# Side-chain changes in an antibody Fv against a DUF2513 protein

A helical methionine stood out in the binding site on the target, a DUF2513 domain-containing protein from Rhodobacterales: the antibody both packed against it and hydrogen-bonded to its backbone. All structures and binding effects described here were predicted by computation, and none was measured in a laboratory.

Target sequence: MAAWQRDIDEIRKLLLEIEAGRGGYCTLPQAAAAAMMLPLDGCLPEAGARKLAYHLELLESAGFARFSRLAGGNWVVHGLTWAGHEFLDNIRCDNAWGAAKDRREALGGFSMAILAELARDLMRARAFAAGG

Starting Fv: VH: QVQLVQSGAEVKKPGSSVKVSCKASGYAFTYSDISWVRQAPGQGLEWIGGIDVRNDKTNYNAKFQGRVTITVDKSTTTAYMELSSLRSEDTAVYFCARLVFLGYSDALDVWGQGTTVTVSS VL: DIQMTQSPSSLSASVGDRVTITCKASQSVLFVLAWYQQKPGKAPKFLIYAADKLQSGVPDRFSGSGSGTDFTLTISSLQPEDFATYFCQQLLDEPYTFGQGTKLEIK

Predicted structure:
């Protein structure tokens, strides 16, 4: 079984969605919902559901967002934590994020913490160049 | 086609125990939770507890902690609720219900027909 | 425990009336609230999930609204088969508590 790897774009996407007011996520695979004779609305195929669950667990364990986990694989969103807001603010700009990822690939990878610091620094540089 | 069928009515003496069964059919039993809810005559609904069928993990309303045991038999797709040290105020209709997700929320979507338990001296 | 308080406890109404039943939670349950209809001698019938979404097969004269602590169930044009007791239930935190019920009677 292949190990799960953190998908930095998925993390950023989820943080942005939660900040924008997304109230919940379903991690029950479509096949399981079908087996329960339930509507498939909002459910993903097995691989997508597992990827979503993995990243929600990472956000929770990192202390970036608060959730209630309901029966059947639903995650009800309470919102981002202070730490989650700070992390997102370092990575929210598309251009800075793209540039930081390009540098990470060029250097053969580095930690998520370093990536967020780089994105923040690139975002800061863009703000100074634009004149505020 | 999704259905929960419960065992028949029971008459019990104070201090005894009752075990109510709930047979599930029409769906993959291990993917959902089963909850138990009771209703005393002329009264509202009271959540007793539930079981995560896949993991055999139970949760109980603290009001019933120590007197209630919820179990499942996966091979017969049947859930059980046993209530001990019965008192007259335990006289009620006992329902099982399936706890499922819907629209990023939960609900008790399918209910058993109810089992009347009467506790009298 | 989260207490769910329904108002009114009972209500008399005529066929064709618009009826509103309220449910108040002692703390926020976000949108994790369901409504049920129960007729005498029967199991509850599931009507609404996620505060405002109708279960399949439920007539569109039923609607739900609210979030946080204050919720309503509305029946826009009461029919003879709607005379029943209605319960709200929060499913955010255990124990999954119900409101005490609202009995809707024919006038």
């Amino acid at each position: 079984m292949a190990a799960w790897q953190r998908d930095i774009d998925e993390i950023r996407k989820l943080l942005l969605e939660i900040e924008a007011g997304r109230g919940g996520y379903c991690t029950l695979p479509q096949a399981a919902a079908a087996a329960m004779m339930l509507p498939l609305d909002g459910c993903l195929p097995e691989a997508g559901a597992r990827k979503l669950a993995y990243h929600l667990e990472l956000l929770e364990s990192a202390g970036f967002a608060r959730f209630s986990r309901l029966a059947g694989g639903n995650w009800v969103v309470h919102g981002l934590t202070w730490a989650g807001h700070e992390f997102l603010d370092n990575i929210r700009c598309d251009n800075a994020w793209g540039a930081a990822k390009d540098r990470r690939e060029a250097l053969g990878g580095f930690s998520m913490a370093i990536l967020a610091e780089l994105a923040r620094d690139l975002m800061r540089a863009r703000a100074f160049a634009a004149g505020g | 086609q999704v259905q929960l069928v419960q065992s028949g009515a029971e008459v019990k003496k104070p201090g005894s125990s009752v075990k109510v069964s709930c047979k599930a059919s029409g769906y993959a039993f291990t993917y959902s939770d089963i909850s138990w809810v009771r209703q005393a005559p002329g009264q509202g609904l009271e959540w007793i507890g539930g079981i995560d069928v896949r993991n055999d993990k139970t949760n109980y309303n603290a009001k019933f902690q120590g007197r209630v045991t919820i179990t499942v038999d996966k091979s017969t797709t049947t859930a059980y609720m046993e209530l001990s040290s019965l008192r007259s105020e335990d006289t009620a209709v006992y329902f099982c219900a399936r706890l499922v997700f819907l629209g990023y929320s939960d609900a008790l979507d399918v209910w058993g027909q109810g089992t009347t338990v009467t506790v009298s001296s | 425990d989260i207490q769910m308080t329904q108002s009114p406890s009972s209500l008399s109404a005529s066929v064709g009336d618009r009826v509103t039943i309220t449910c108040k939670a002692s703390q926020s349950v976000l949108f994790v609230l369901a409504w049920y209809q129960q007729k005498p001698g029967k199991a509850p019938k599931f009507l609404i999930y996620a505060a405002d979404k109708l279960q399949s097969g439920v007539p569109d004269r039923f609607s739900g609204s609210g979030s946080g602590t204050d919720f309503t169930l509305t029946i826009s044009s009461l029919q003879p088969e709607d005379f029943a007791t209605y319960f709200c239930q929060q499913l955010l935190d255990e124990p999954y508590t119900f409101g005490q019920g609202t009995k809707l009677e024919i006038k």

Residues were numbered sequentially along each chain, not by an antibody scheme. The methionine, target Met36, lay against heavy-chain Tyr27 and Tyr31 of CDR-H1. CDR-H3 spanned the target's loops and strands, while the light chain met target Gly23, Leu70, Val76 and His78.

## CDR-H3 across the target's loops

The first mutant changed heavy-chain leucine 99 to isoleucine and tyrosine 104 to arginine, a predicted loss for binding relative to the start. Leu99 had rested on target Ala71, and Tyr104 on target Gly24, Tyr25 and Cys26. The mutant could not be placed reliably on the target, so the loss had no structural explanation.

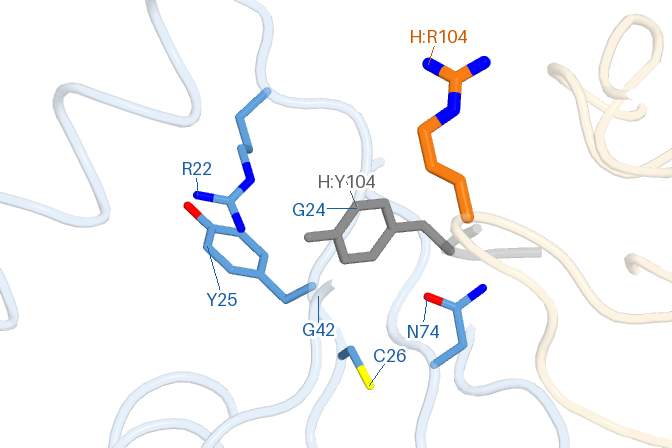
Heavy-chain tyrosine 104 (gray) to arginine (orange), with target Arg22, Gly24, Tyr25 and Cys26 in blue. Throughout, dashed lines are the polar contacts of just the one model drawn; the discussion ignores those that don't recur across predictions.

With heavy-chain arginine 98 to lysine and phenylalanine 101 to isoleucine, predicted binding trailed far behind that of the starting design. Arg98 had supplied the hydrogen bond to the target Met36 backbone, and Phe101 had touched target Cys26, Leu28, Ala33, Leu38, Cys43, Gly72 and Asn74. Either shorter replacement may have fallen short of its partners, but no dependable pose emerged to show it.

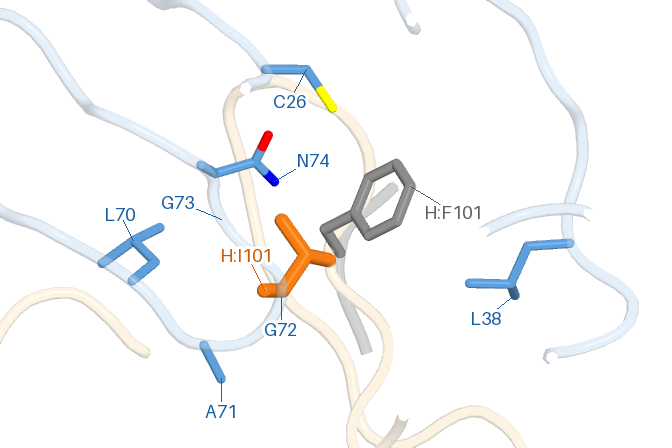
Heavy-chain phenylalanine 101 to isoleucine, overlaid on the earlier pose near target Cys26, Leu38, Gly72 and Asn74.

For heavy-chain phenylalanine 101 to tryptophan with aspartate 109 to valine, much weaker binding was computed. Asp109 had only grazed target Leu38, so crowding by the larger ring at 101 was a plausible cause, although the pose was uncertain and the changes were not separated. The starting design remained the best design so far.

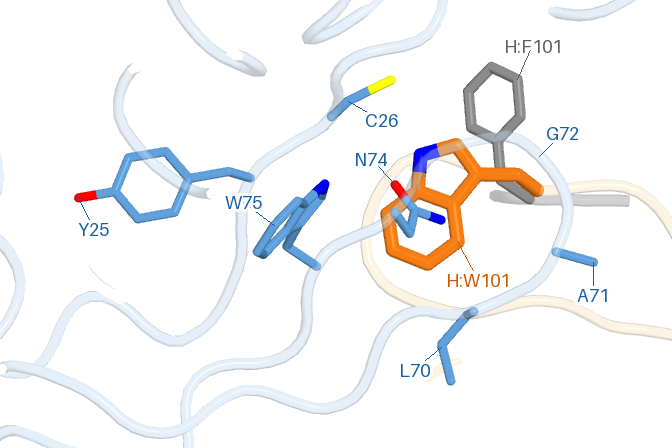
Heavy-chain phenylalanine 101 to tryptophan, overlaid on the earlier pose near target Cys26, Gly72, Asn74 and Trp75.

## Around target Ala71 and Asn74

Changing heavy-chain aspartate 33 to threonine and serine 105 to threonine was a predicted gain, and both changes were carried forward. Position 33 still just brushed target Ala71, and position 105 kept its backbone hydrogen bond to target Asn74. Nearby, heavy-chain Asp106 exchanged its packing against target Ala71 for a hydrogen bond to the Gly72 backbone, suggesting an indirect effect on how the loop sat.

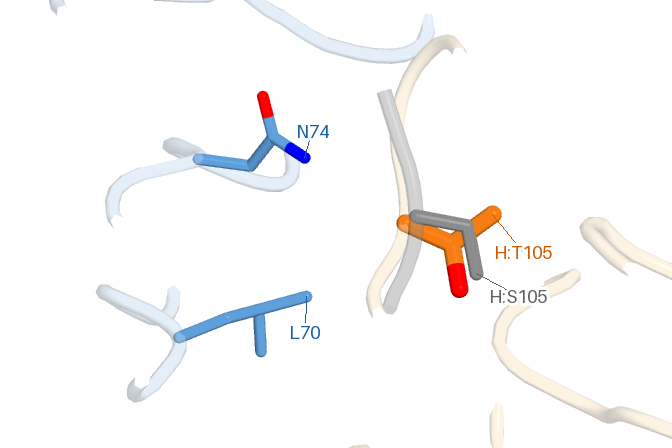
Heavy-chain serine 105 to threonine, beside target Leu70 and Asn74.

With heavy-chain aspartate 106 to asparagine and light-chain leucine 30 to phenylalanine, modelled binding surpassed that of the best design so far, and both were kept. Asn106 retained the contact with target Leu70 and the bond to the Ala71 backbone, and bonded to Asn74 in place of Gly72. In CDR-L1, Phe30 reached target Val76 as well as His78, while heavy-chain Phe101 picked up target Ala71. The neutral amide, the broader ring or both could have helped.

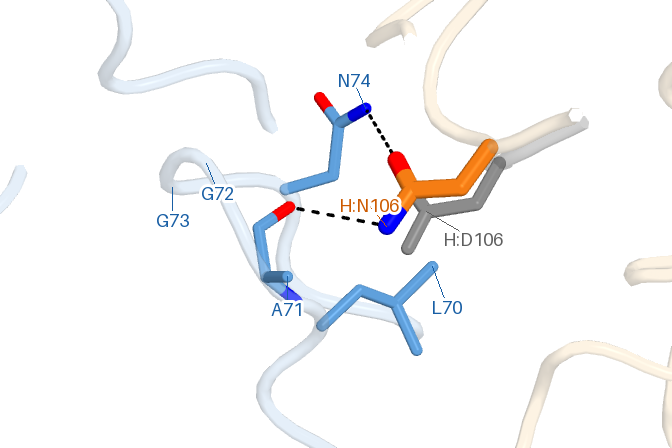
Heavy-chain aspartate 106 to asparagine, facing target Leu70 through Asn74.

## CDR-H3 along the target's strands

Essentially unaltered binding was computed for heavy-chain tyrosine 104 to proline, which was not adopted. Proline stayed against target Gly24 and Tyr25 but gave up the tyrosine's contacts with Cys26 and Gly42, implying that these contributed little.

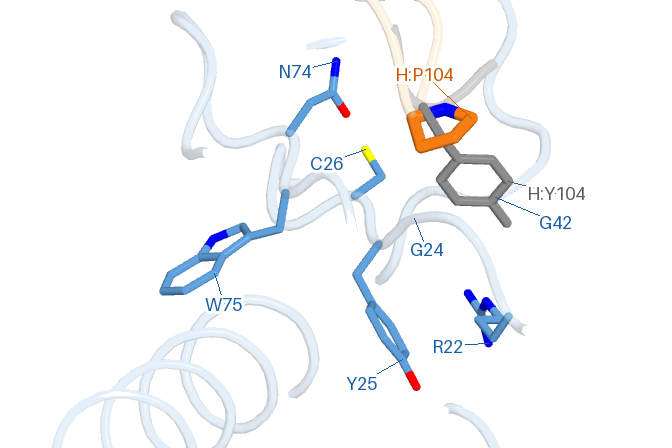
Heavy-chain tyrosine 104 to proline, with target Gly24, Tyr25, Cys26 and Gly42.

Heavy-chain asparagine 106 to isoleucine was predicted to be roughly neutral, and asparagine stayed. Isoleucine preserved the contact with target Leu70 but lost the hydrogen bonds to Ala71 and Asn74. Those bonds may have been worth little, or nonpolar packing may have compensated.

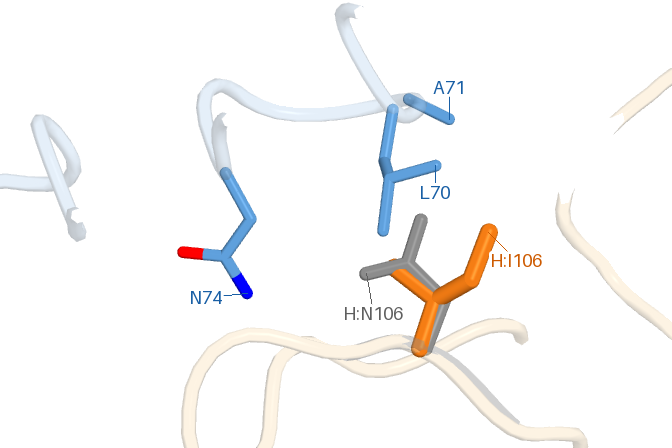
Heavy-chain asparagine 106 to isoleucine, near target Leu70, Ala71 and Asn74.

## Between target Leu38 and Gly72

With heavy-chain phenylalanine 101 to isoleucine and threonine 105 to proline, predicted binding fell far below that of the best design so far, and both were dropped. Phe101 had by then lain against target Leu28, Met36, Ala71 and Gly72, whereas isoleucine met Leu28, Gly72, Gly73 and Asn74. Pro105, lacking a backbone NH, lost the bond to target Asn74. Heavy-chain Tyr104 formed a backbone bond to that residue instead and left target Cys26. Either change could have been responsible.

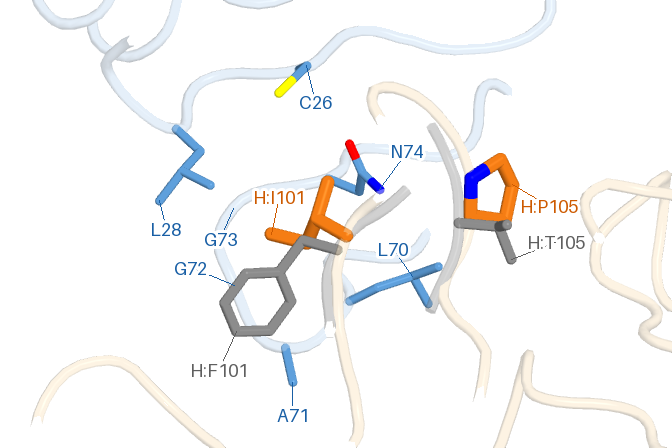
Heavy-chain phenylalanine 101 to isoleucine and threonine 105 to proline, with target Cys26, Leu28, Gly72 and Asn74.

For heavy-chain phenylalanine 101 to proline alone, the computation gave tighter binding, and the change was carried forward. Proline kept target Gly72 and gained Leu38 while leaving Leu28, Met36 and Ala71, and heavy-chain Asn106 lost its bond to target Asn74. The contacts did not explain the gain; proline may have steadied CDR-H3 in a suitable shape.

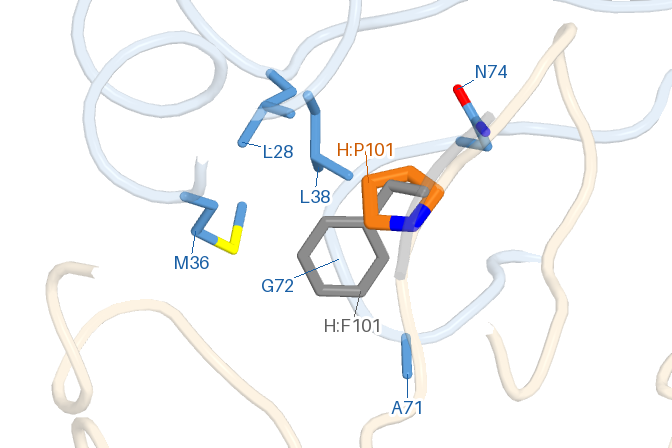
Heavy-chain phenylalanine 101 to proline, among target Leu28, Met36, Leu38, Ala71 and Gly72.

Heavy-chain asparagine 106 to phenylalanine amounted to a large predicted loss and was discarded. The ring lay against target Leu70 and Ala71, without the hydrogen bond to the Ala71 backbone. Isoleucine had shed that bond harmlessly, so bulk seemed the likelier cause, although that comparison predated heavy-chain Pro101.

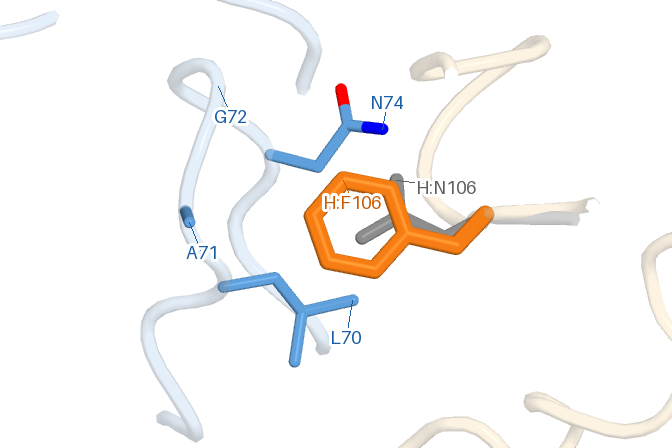
Heavy-chain asparagine 106 to phenylalanine, beside target Leu70, Ala71, Gly72 and Asn74.

## CDR-H1 and the target helix

With heavy-chain serine 32 to valine and threonine 105 to glutamine, modelled binding trailed that of the best design so far, and neither was kept. Val32 settled against target Met36, which serine had scarcely reached, and heavy-chain Pro101 also gained that contact. Gln105 maintained the backbone bond to target Asn74. The contacts therefore offered no clear reason for the decline.

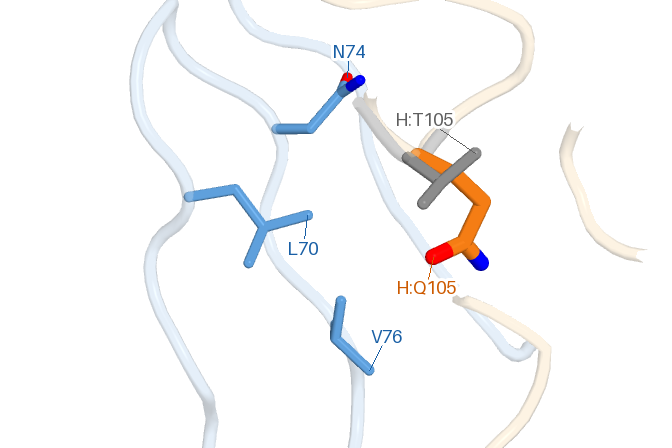
Heavy-chain threonine 105 to glutamine, near target Leu70, Asn74 and Val76.

Computed binding for heavy-chain alanine 28 to leucine was about the same, so alanine remained. Both residues touched target Ala35 and shared a backbone-to-backbone hydrogen bond with it, an interaction that presumably gained nothing from a longer side chain.

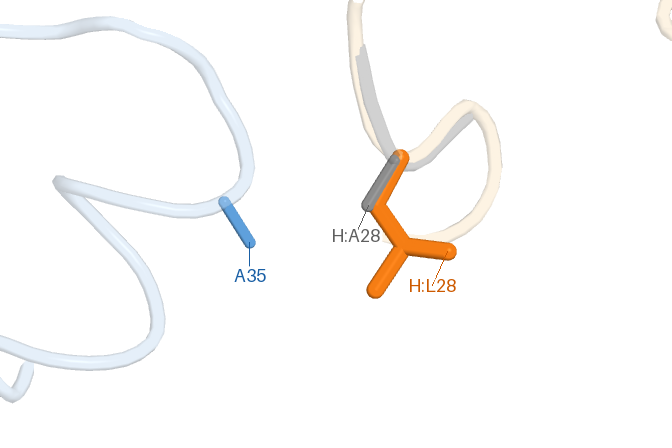
Heavy-chain alanine 28 to leucine, next to target Ala35.

## Around target Gly24 and Tyr25

Heavy-chain tyrosine 104 to glutamate made little predicted difference and was not retained. Glutamate kept target Gly24 and Tyr25, lost Cys26 and formed a salt bridge with Arg22. The cost of drawing the charges out of water may have offset their attraction.

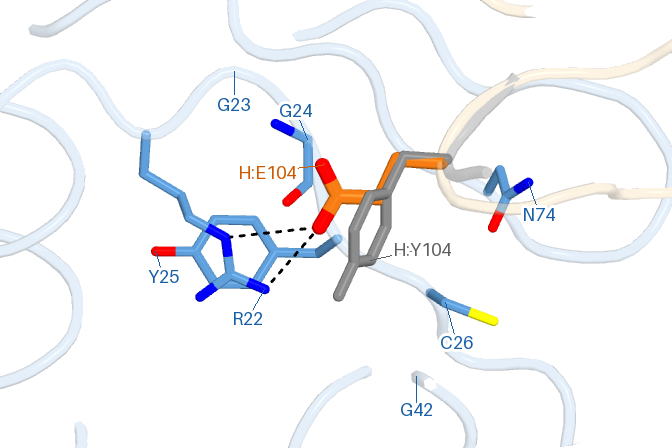
Heavy-chain tyrosine 104 to glutamate, with target Arg22, Gly24, Tyr25 and Cys26.

With heavy-chain proline 101 to leucine and tyrosine 104 to asparagine, predicted binding lagged far behind that of the best design so far. Leu101 left target Leu38 and met Leu28, Gly72, Gly73 and Asn74, as isoleucine had, while Asn104 held only target Gly24. Heavy-chain Ser32 gained contact with target Met36, and heavy-chain Asn106 regained its bond to target Asn74. The earlier tolerance at 104 pointed toward removal of the proline as the cause, without proving it.

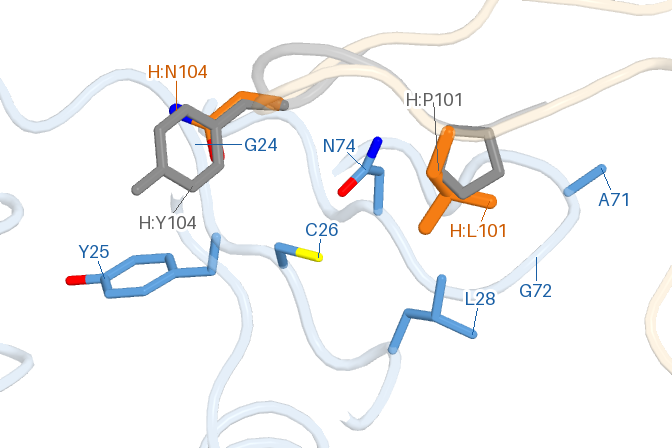
Heavy-chain proline 101 to leucine and tyrosine 104 to asparagine, with target Gly24, Tyr25, Leu28, Gly72 and Asn74.

## The whole interface

The best design overall carried heavy-chain Thr33, Pro101, Thr105 and Asn106 with light-chain Phe30. It was predicted to bind far better than the start, through a confidently modelled interface.

Final Fv: VH: QVQLVQSGAEVKKPGSSVKVSCKASGYAFTYSTISWVRQAPGQGLEWIGGIDVRNDKTNYNAKFQGRVTITVDKSTTTAYMELSSLRSEDTAVYFCARLVPLGYTNALDVWGQGTTVTVSS VL: DIQMTQSPSSLSASVGDRVTITCKASQSVFFVLAWYQQKPGKAPKFLIYAADKLQSGVPDRFSGSGSGTDFTLTISSLQPEDFATYFCQQLLDEPYTFGQGTKLEIK

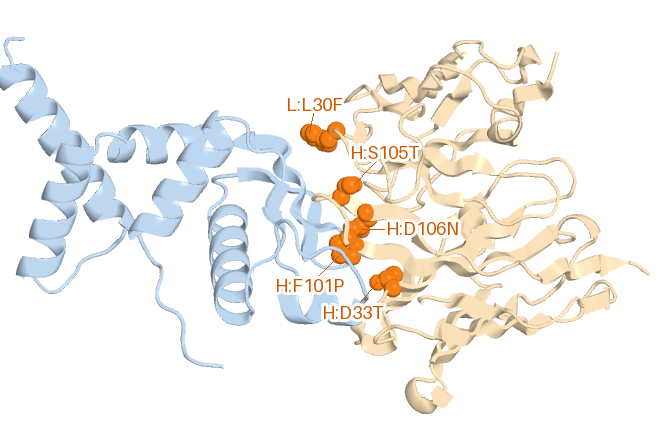
The final complex, with the target in pale blue, the Fv in pale orange and side chains differing from the start as orange spheres.

In this model, heavy-chain Tyr27 and Tyr31 covered the target helix, which was also held by hydrogen bonds from heavy-chain Arg98 and the Ala28 backbone. Nonpolar heavy-chain Val2, Val100 and Leu102 met target Met37, Leu38 and Pro39, respectively. Light-chain Phe30, Phe31 and Val32 presented a hydrophobic face to target Gly23, Leu70, Val76 and His78. Most of these positions were never varied.

Within CDR-H3, the predictions favored proline at 101, the only gain traced to a single change. They also favored threonine at 105, with its backbone free to bond to target Asn74, and a medium-sized side chain such as asparagine at 106, against target Leu70. Heavy-chain position 104 accepted tyrosine, proline or glutamate, all of which reached target Gly24 and Tyr25. The predictions argued against phenylalanine at 106 and, on evidence from paired changes only, against isoleucine, leucine or tryptophan at 101 and proline or glutamine at 105. Overall, they appeared to favor a well-fitted CDR-H3 over one that simply made more contacts.